Target sequence: MNISQYQWTIKTLRQSYKVKKISNFPASAMTAQAILESSYGQRTPRDIHSNKDSFNLFGIKGMGENGCVECWTREWDAKAKEYVLVKAHFRAYFNYEGSFNDYVKLISSTPRYKEALNYLDSPKQFVYELWKAGWATDWSYLEKVYKLIDQVNRIPAVLVK

Starting binder sequence: SRAAKLRVLDSLAAALRNNTDFDASSDDDDDDAREAREIAASVFRYFMEQNGGRRLSSGSQSAIVRLASELIFDDD

Predicted structure:
């Protein structure tokens, strides 16, 4: 991690620990997924008109606690056999804690993710069950997230208070 | 104390500039100073090891000192 990435990671890990206190969801797993899926917060959806930041770490579509943002996203067009730009609405939150809370709610309420809830004490197994259930389709997703979990776990406790 | 935290940051900046070790250990009984040294040492070790123990650019040195300052004064 570079300096900006390390700083962002520490701040984000602090937020995920607040969410873990209530939800028991594994903070290192949530932070690692947020890092990978948002590129250290650099790719949270922003509204194409207002430039409003969604704080949406996981790219969840729909309406959030702060409404939504409209932005361009790339989707596979099976007819044209290529990725095309389409407009989509992404959930908006007031901060990253809101994004983590909605992530917890989504996983807890979606039947296909039920098995992951048996592994809240095992961050890598938790992510494996999410991936297996269709959280992401990329074969390299687990390898990437596992490396990030290991990096997050090496952050000294004094930095995460 | 604020003064103790600023002295820690000065020591961190000097260690980065001179490419010398940063010592987190101290006989200082000030809990604020001790925590600040642990934070500074953690940040120093991470970036010095990532750079293979070589002296960092002056731009990187300044950025690391700013990072450590933000973490040390987080509630300010």
């Amino acid at each position: 991690m570079n300096i900006s990435q390390y700083q962002w990671t520490i701040k984000t890990l602090r937020q995920s620990y607040k969410v873990k206190k209530i939800s028991n969801f594994p903070a290192s797993a949530m932070t690692a997924q947020a890092i990978l899926e948002s590129s250290y917060g650099q790719r949270t959806p922003r509204d194409i008109h207002s430039n409003k930041d969604s704080f949406n770490l996981f790219g969840i579509k729909g309406m959030g606690e702060n409404g939504c943002v409209e932005c361009w996203t790339r989707e596979w067009d099976a007819k044209a056999k290529e990725y095309v730009l389409v407009k989509a609405h992404f959930r908006a939150y007031f901060n990253y804690e809101g994004s983590f809370n909605d992530y917890v709610k989504l996983i807890s309420s979606t039947p296909r993710y039920k098995e992951a809830l048996n592994y809240l004490d095992s961050p890598k197994q938790f992510v494996y069950e999410l991936w297996k259930a269709g959280w992401a389709t990329d074969w390299s997703y687990l390898e990437k997230v596992y490396k990030l979990i290991d990096q997050v776990n090496r952050i000294p406790a004094v930095l995460v208070k | 104390s604020r003064a103790a935290k600023l002295r820690v940051l000065d020591s961190l900046a000097a260690a980065l500039r001179n490419n010398t070790d940063f010592d987190a250990s101290s006989d200082d009984d000030d809990d604020d100073a001790r925590e600040a040294r642990e934070i500074a040492a953690s940040v120093f070790r991470y970036f010095m090891e990532q750079n293979g123990g070589r002296r960092l650019s002056s731009g990187s040195q300044s950025a690391i000192v700013r990072l450590a300052s933000e973490l040390i004064f987080d509630d300010d």

The target was a bacterial protein with a mannosyl-glycoprotein endo-beta-N-acetylglucosamidase-like domain, and the binder a 76-residue minibinder. The site combined both ends of the target chain: M1, N2 and the helix bearing I3, Y6, Q7, I10, K11, R14 and K18, together with the C-terminal stretch from P156 to K161. In the starting design, binder helix 2 lay against that stretch and the N-terminus, while helix 3 and the loop after it followed the target helix.

All structures and effects reported here came from computer prediction, and none was measured. Each round made one or more replacements in the template, meaning the best design up to that point.

## Round 1: L67M + D76Y

Predicted affinity rose sharply with L67M + D76Y, relative to the starting design. On helix 3, L67 had packed against target I3 and Q7, whereas the more flexible methionine lay against Y6 and Q7. At the binder's C-terminus, D76 had made no lasting contact, but tyrosine rested on target K11 and R14, whose long side chains suit an aromatic ring. The contributions could not be separated, and both replacements entered the template.

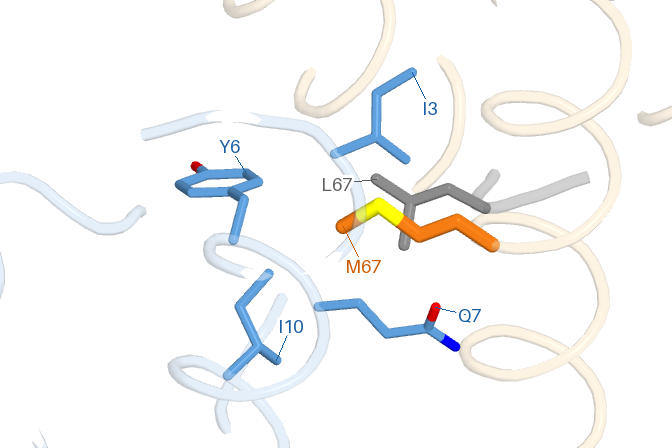
L67M is shown with target I3, Y6, Q7 and I10, with the old side chain in gray, the new one in orange and target residues in blue. Dashes in these pictures mark polar contacts in a single prediction; the text counts only contacts that most of the models share.

## Round 2: F47W

Set against the template, F47W was predicted to bind far worse. F47, on helix 2, had packed against target N2, I3 and Y6, and with tryptophan the model could not place the binder reliably. The larger ring system probably did not fit that space. F47 stayed.

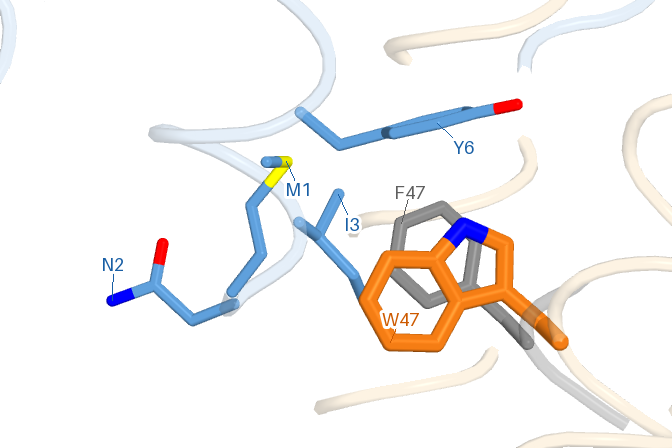
F47W is shown with target M1, N2, I3 and Y6.

## Round 3: E38V

The computed verdict on E38V was that it destabilized binding, and it was dropped. Both glutamate and valine at this helix 2 position touched target V158, so the contacts did not explain the loss. Valine's weaker preference for helices may have contributed.

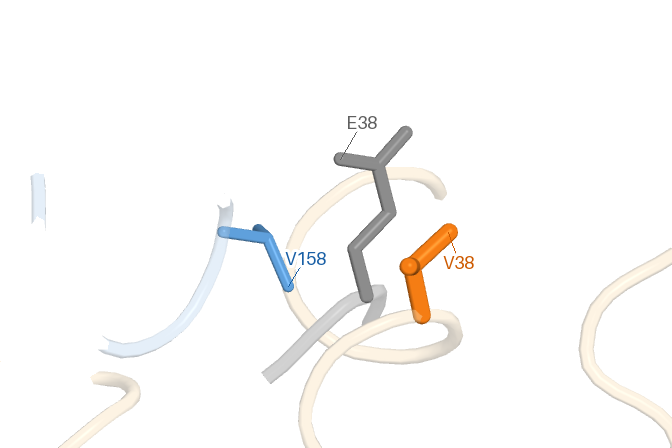
E38V is shown with target V158.

## Round 4: E38P + Y46I

Following E38P + Y46I, the binder was expected to bind much more weakly. E38 had rested on target V158, while Y46, also on helix 2, had packed on target Y6 and hydrogen-bonded to the M1 backbone. No dependable complex emerged. Proline disrupts helices and isoleucine lacks tyrosine's ring and hydroxyl, so either could have been responsible. Neither was kept.

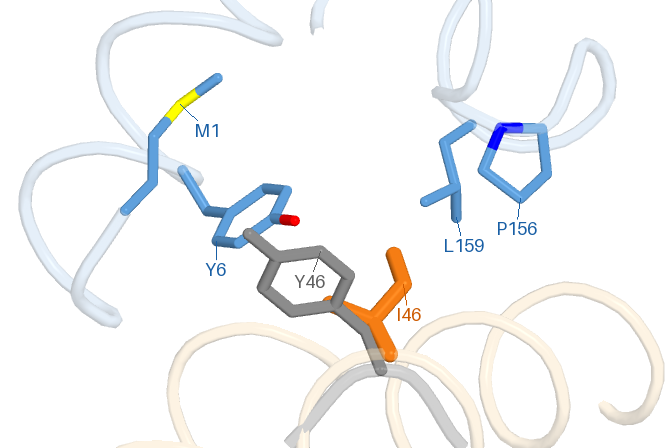
Y46I is shown with target M1, Y6, P156 and L159.

## Round 5: Q50R + Y76D

Modelled affinity fell with Q50R + Y76D, and the template stood. On helix 2, arginine preserved Q50's hydrogen bond to the target M1 backbone and added packing on that residue. Returning position 76 to aspartate gave up the contacts with target K11 and R14. That loss seemed the likelier cause, although the pairing left it unproven.

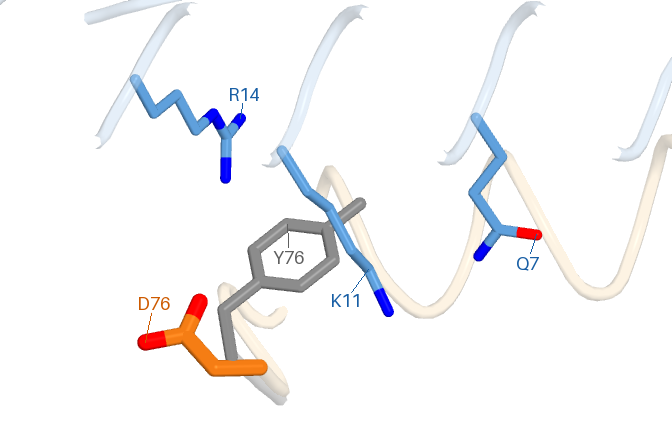
Y76D is shown with target Q7, K11 and R14.

## Round 6: E70D

E70D came out far better than the template in the prediction. E70, on helix 3, hydrogen-bonded to target Q7 but no longer had the salt bridge to K11 seen in the starting design. Aspartate held on to Q7 and both packed against K11 and formed a salt bridge with it. Nearby, binder M67 gained contact with target I3, and binder L71 gained packing and a backbone hydrogen bond with target R14. The shorter acid apparently let the helix seat more closely, and it joined the template.

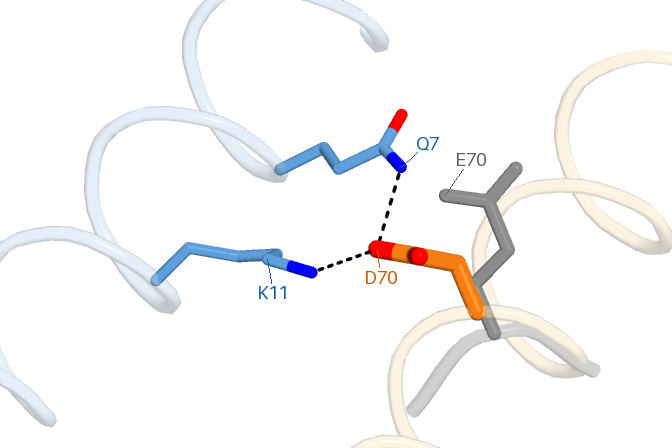
E70D is shown with target Q7 and K11.

## Round 7: I39A

I39A was computed to stabilize binding and was carried forward. I39, on helix 2, had packed on target L159, while alanine only grazed V158 and L159. Reduced contact did not itself explain a gain, but a small, helix-favoring residue may have eased the fit against the target's C-terminus.

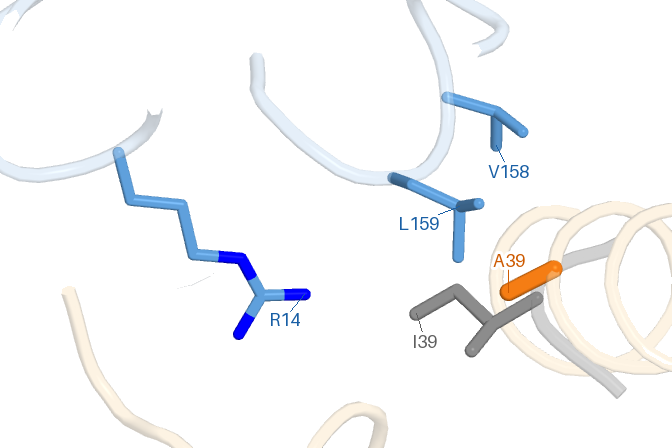
I39A is shown with target R14, V158 and L159.

## Round 8: M67I

With M67I, predicted binding became much weaker, so methionine remained. M67 had spanned target I3, Y6 and Q7, and the isoleucine variant yielded no trustworthy placement. Since leucine had also supported a complex, hydrophobicity alone seemed insufficient, and isoleucine's branch next to the backbone was a plausible obstacle.

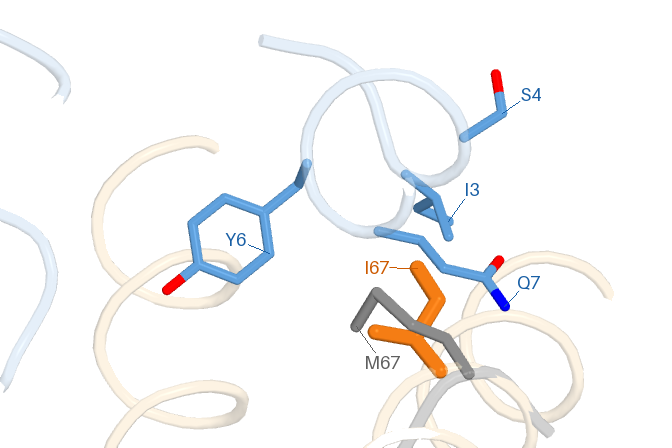
M67I is shown with target I3, S4, Y6 and Q7, with the variant overlaid on the earlier design's pose.

## Round 9: Q50L

Predicted affinity was roughly maintained after Q50L. Leucine could not make glutamine's hydrogen bond to the target M1 backbone and only brushed that residue, which suggested that the bond contributed little. The template kept Q50.

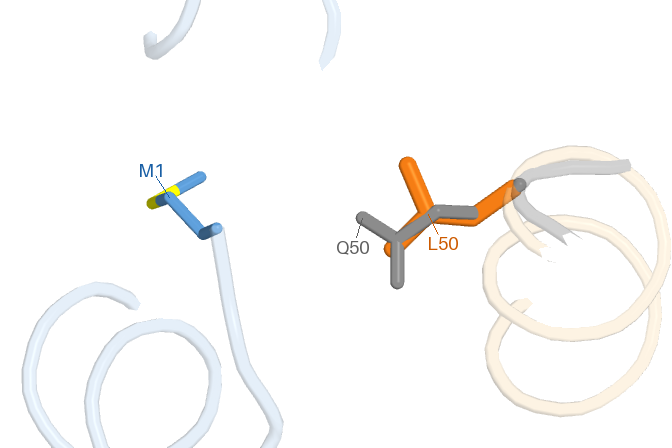
Q50L is shown with target M1.

## Round 10: D70T + D74Q

Compared with the template, D70T + D74Q had a far worse predicted result and was discarded. Threonine lost D70's hydrogen bond to target Q7 and salt bridge to K11. In the loop, glutamine lost D74's salt bridge to target R14. Binder Y76 also left target V160, though binder V43 gained packing on L159. Removing negative charge opposite a basic surface probably hurt, with each replacement's share unknown.

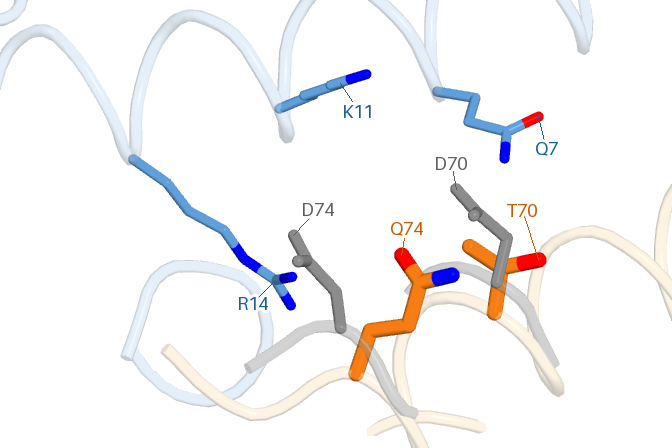
D70T + D74Q is shown with target Q7, K11 and R14.

## Round 11: D70Y

The model judged D70Y strongly destabilizing for binding, and aspartate was retained. Tyrosine packed on target Q7 and K11 but made neither the hydrogen bond nor the salt bridge. Covering the same residues apparently could not substitute for pairing with their polar groups.

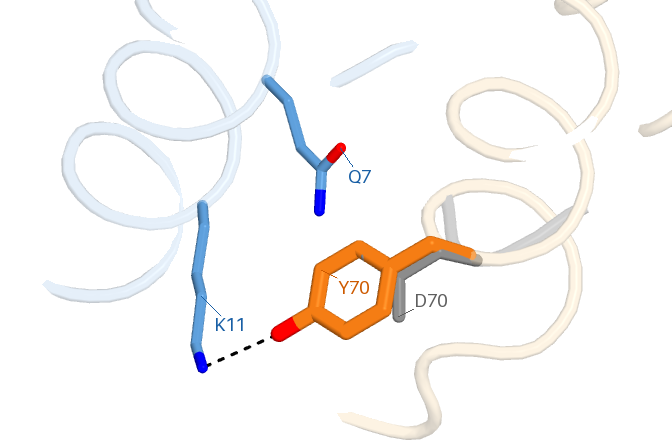
D70Y is shown with target Q7 and K11.

## Round 12: L71D

After L71D, the binder was predicted to hold the target much more weakly. L71, on helix 3, had packed against target I10, K11 and R14, with its backbone hydrogen-bonded to R14. Aspartate left the bound arrangement uncertain. Despite the basic neighbors, this spot probably needed a nonpolar group to cover I10, and leucine stayed.

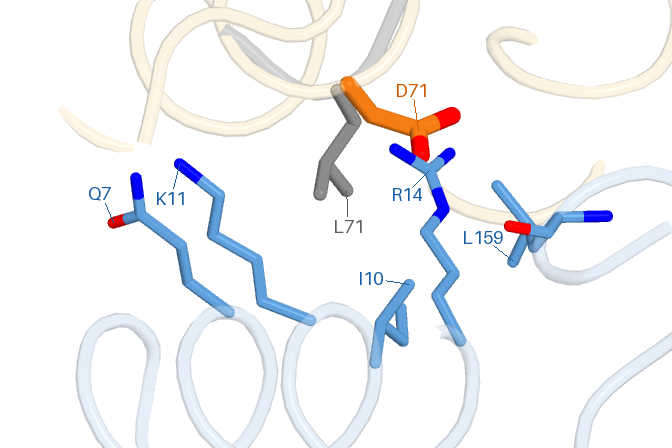
L71D is superimposed on the earlier design's pose, beside target Q7, I10, K11, R14 and L159.

## Round 13: D74P

Expected affinity dropped steeply with D74P, which was not adopted. Proline gave up the salt bridge to target R14 and found no stable partner. Binder Y76 also lost its packing on target R14, V160 and K161, while binder V43 picked up L159. Besides removing a charge, proline may have redirected the loop that positioned the tyrosine.

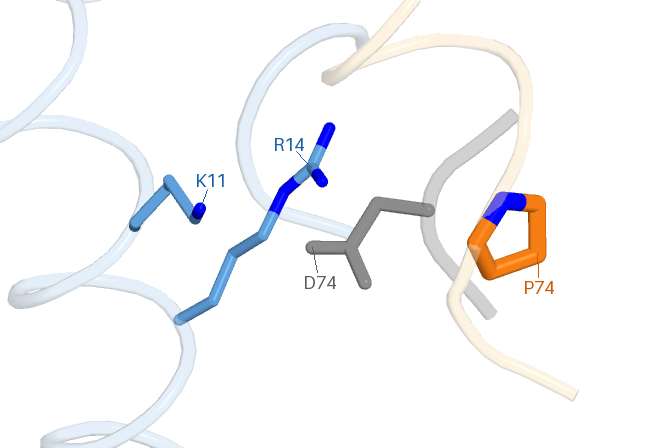
D74P is shown with target K11 and R14.

## Round 14: E35V + Y46V

E35V + Y46V was modelled as far worse than the template, which remained unchanged. E35, on helix 2, had made only marginal contact with target V158, whereas Y46 had engaged target Y6 and the M1 backbone. The variant could not be positioned with confidence. As in round 4, losing tyrosine was a reasonable suspect, but it was never replaced alone.

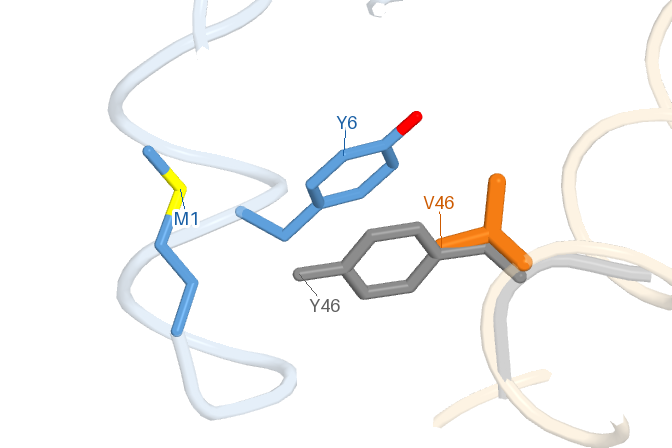
Y46V is shown with target M1 and Y6.

## Round 15: D70Q + Y76D

The prediction for D70Q + Y76D was a large destabilization of binding, and both were set aside. Glutamine kept the hydrogen bond to target Q7 but, being neutral, lost the K11 salt bridge. Y76 had by now settled against target R14, V160 and K161, hydrogen-bonding to the K161 backbone, whereas aspartate merely skimmed Q15 and K18. Either loss could have mattered, and new packing of binder V43 on target L159 did not compensate.

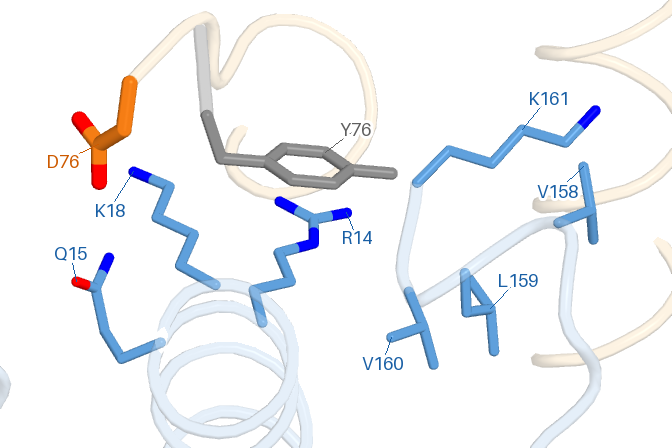
Y76D is shown with target R14, Q15, K18, V158, L159, V160 and K161.

## Round 16: A39W

Following A39W, computed binding was much weaker. Alanine had sat lightly against target V158 and L159, and tryptophan produced no credible complex. Together with the gain from shortening isoleucine, this suggested that there was little room here. A39 was kept.

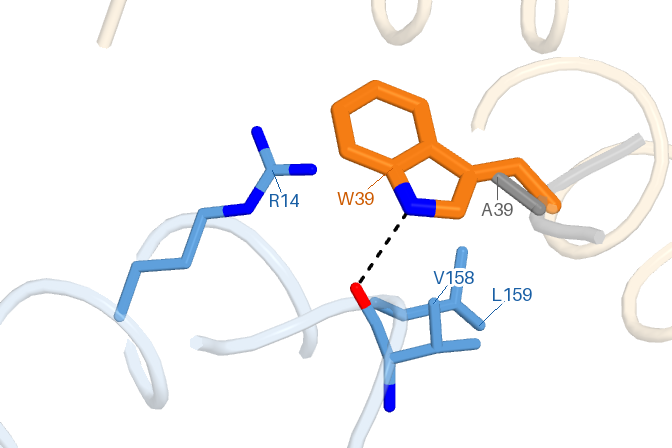
A39W is shown with target R14, V158 and L159.

## Round 17: D70W

Predicted affinity decreased greatly with D70W, so D70 stayed. Tryptophan covered target Q7, I10 and K11 at the expense of aspartate's polar interactions. Binder L71 gained target L159 but lost its backbone bond to R14, while binder M67 and Y76 lost target I3 and V160, respectively. The bulky ring seemed to disturb the surrounding fit as well as remove the charge.

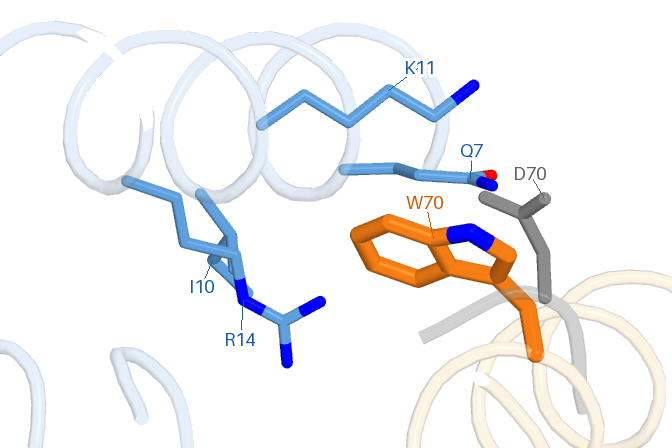
D70W is shown with target Q7, I10, K11 and R14.

## Round 18: E38Q + Y76D

Next to the template, E38Q + Y76D fared far worse in the model and was rejected. Glutamine packed on target V158 as glutamate had, and binder V43 gained L159. Aspartate at 76 lost the tyrosine's hold on target R14, V160 and K161 and scarcely reached K18. This again pointed to the tyrosine, although an effect of neutralizing E38 could not be excluded.

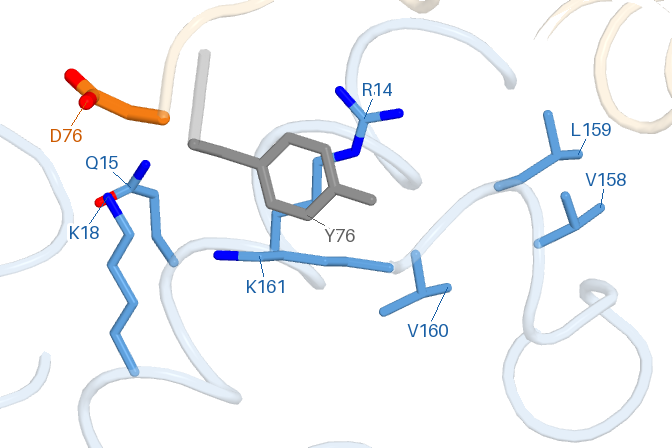
Y76D is shown with target R14, Q15, K18, V158, L159, V160 and K161.

## Round 19: S60T

S60T was predicted to be about neutral for binding. Serine and threonine at this helix 3 position both made only glancing contact with target I3, so the added methyl group appeared to matter little. The template retained serine.

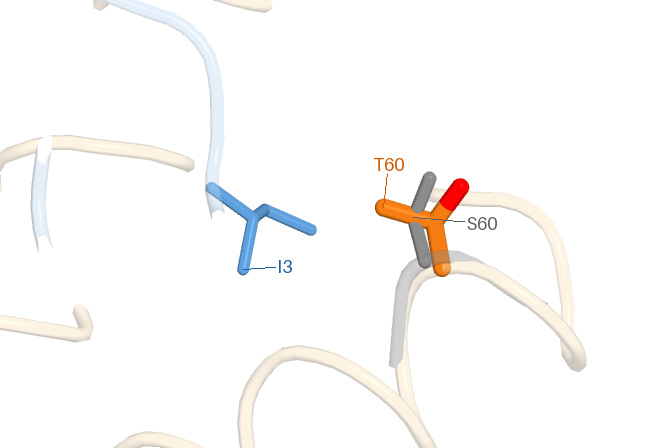
S60T is shown with target I3.

## What the predictions favored

The best design was the template from round 7, carrying I39A + L67M + E70D + D76Y. It was predicted to bind far better than the starting design, with a confidently modelled interface.

Final binder sequence: SRAAKLRVLDSLAAALRNNTDFDASSDDDDDDAREAREAAASVFRYFMEQNGGRRLSSGSQSAIVRMASDLIFDDY

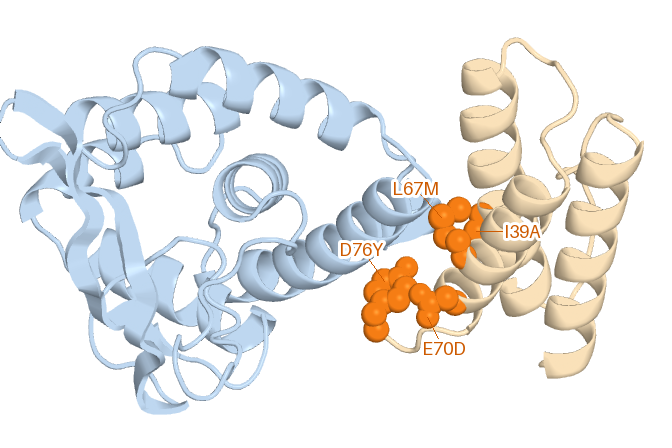
The whole final complex is shown with the target in pale blue, the binder in pale orange and side chains that differ from the start as orange spheres.

The predictions favored a closely fitted nonpolar core over target I3, Y6 and I10, supplied by binder F47, M67 and L71. Y46 added a ring against target Y6 and a bond to the M1 backbone, though its individual value remained unresolved. Binder A63 and I64 on target I3, and S42 on P156 and L159, completed the packing but were never varied.

Along the target's polar, basic face, the preference was for aspartate at binder position 70, pairing with Q7 and K11, and at 74, pairing with R14. Tyrosine at 76 linked R14 to the target's C-terminus, and every variant that reverted it fared worse, always alongside another replacement. Opposite target V158 and L159, position 39 did best when small, and no tested variant improved on E38. Positions 50 and 60 tolerated leucine and threonine, respectively.

The predictions argued against tryptophan at 39 or 47, isoleucine at 67, an acid at 71, valine at 38, proline at 74, and trading the short acid at 70 for an aromatic ring.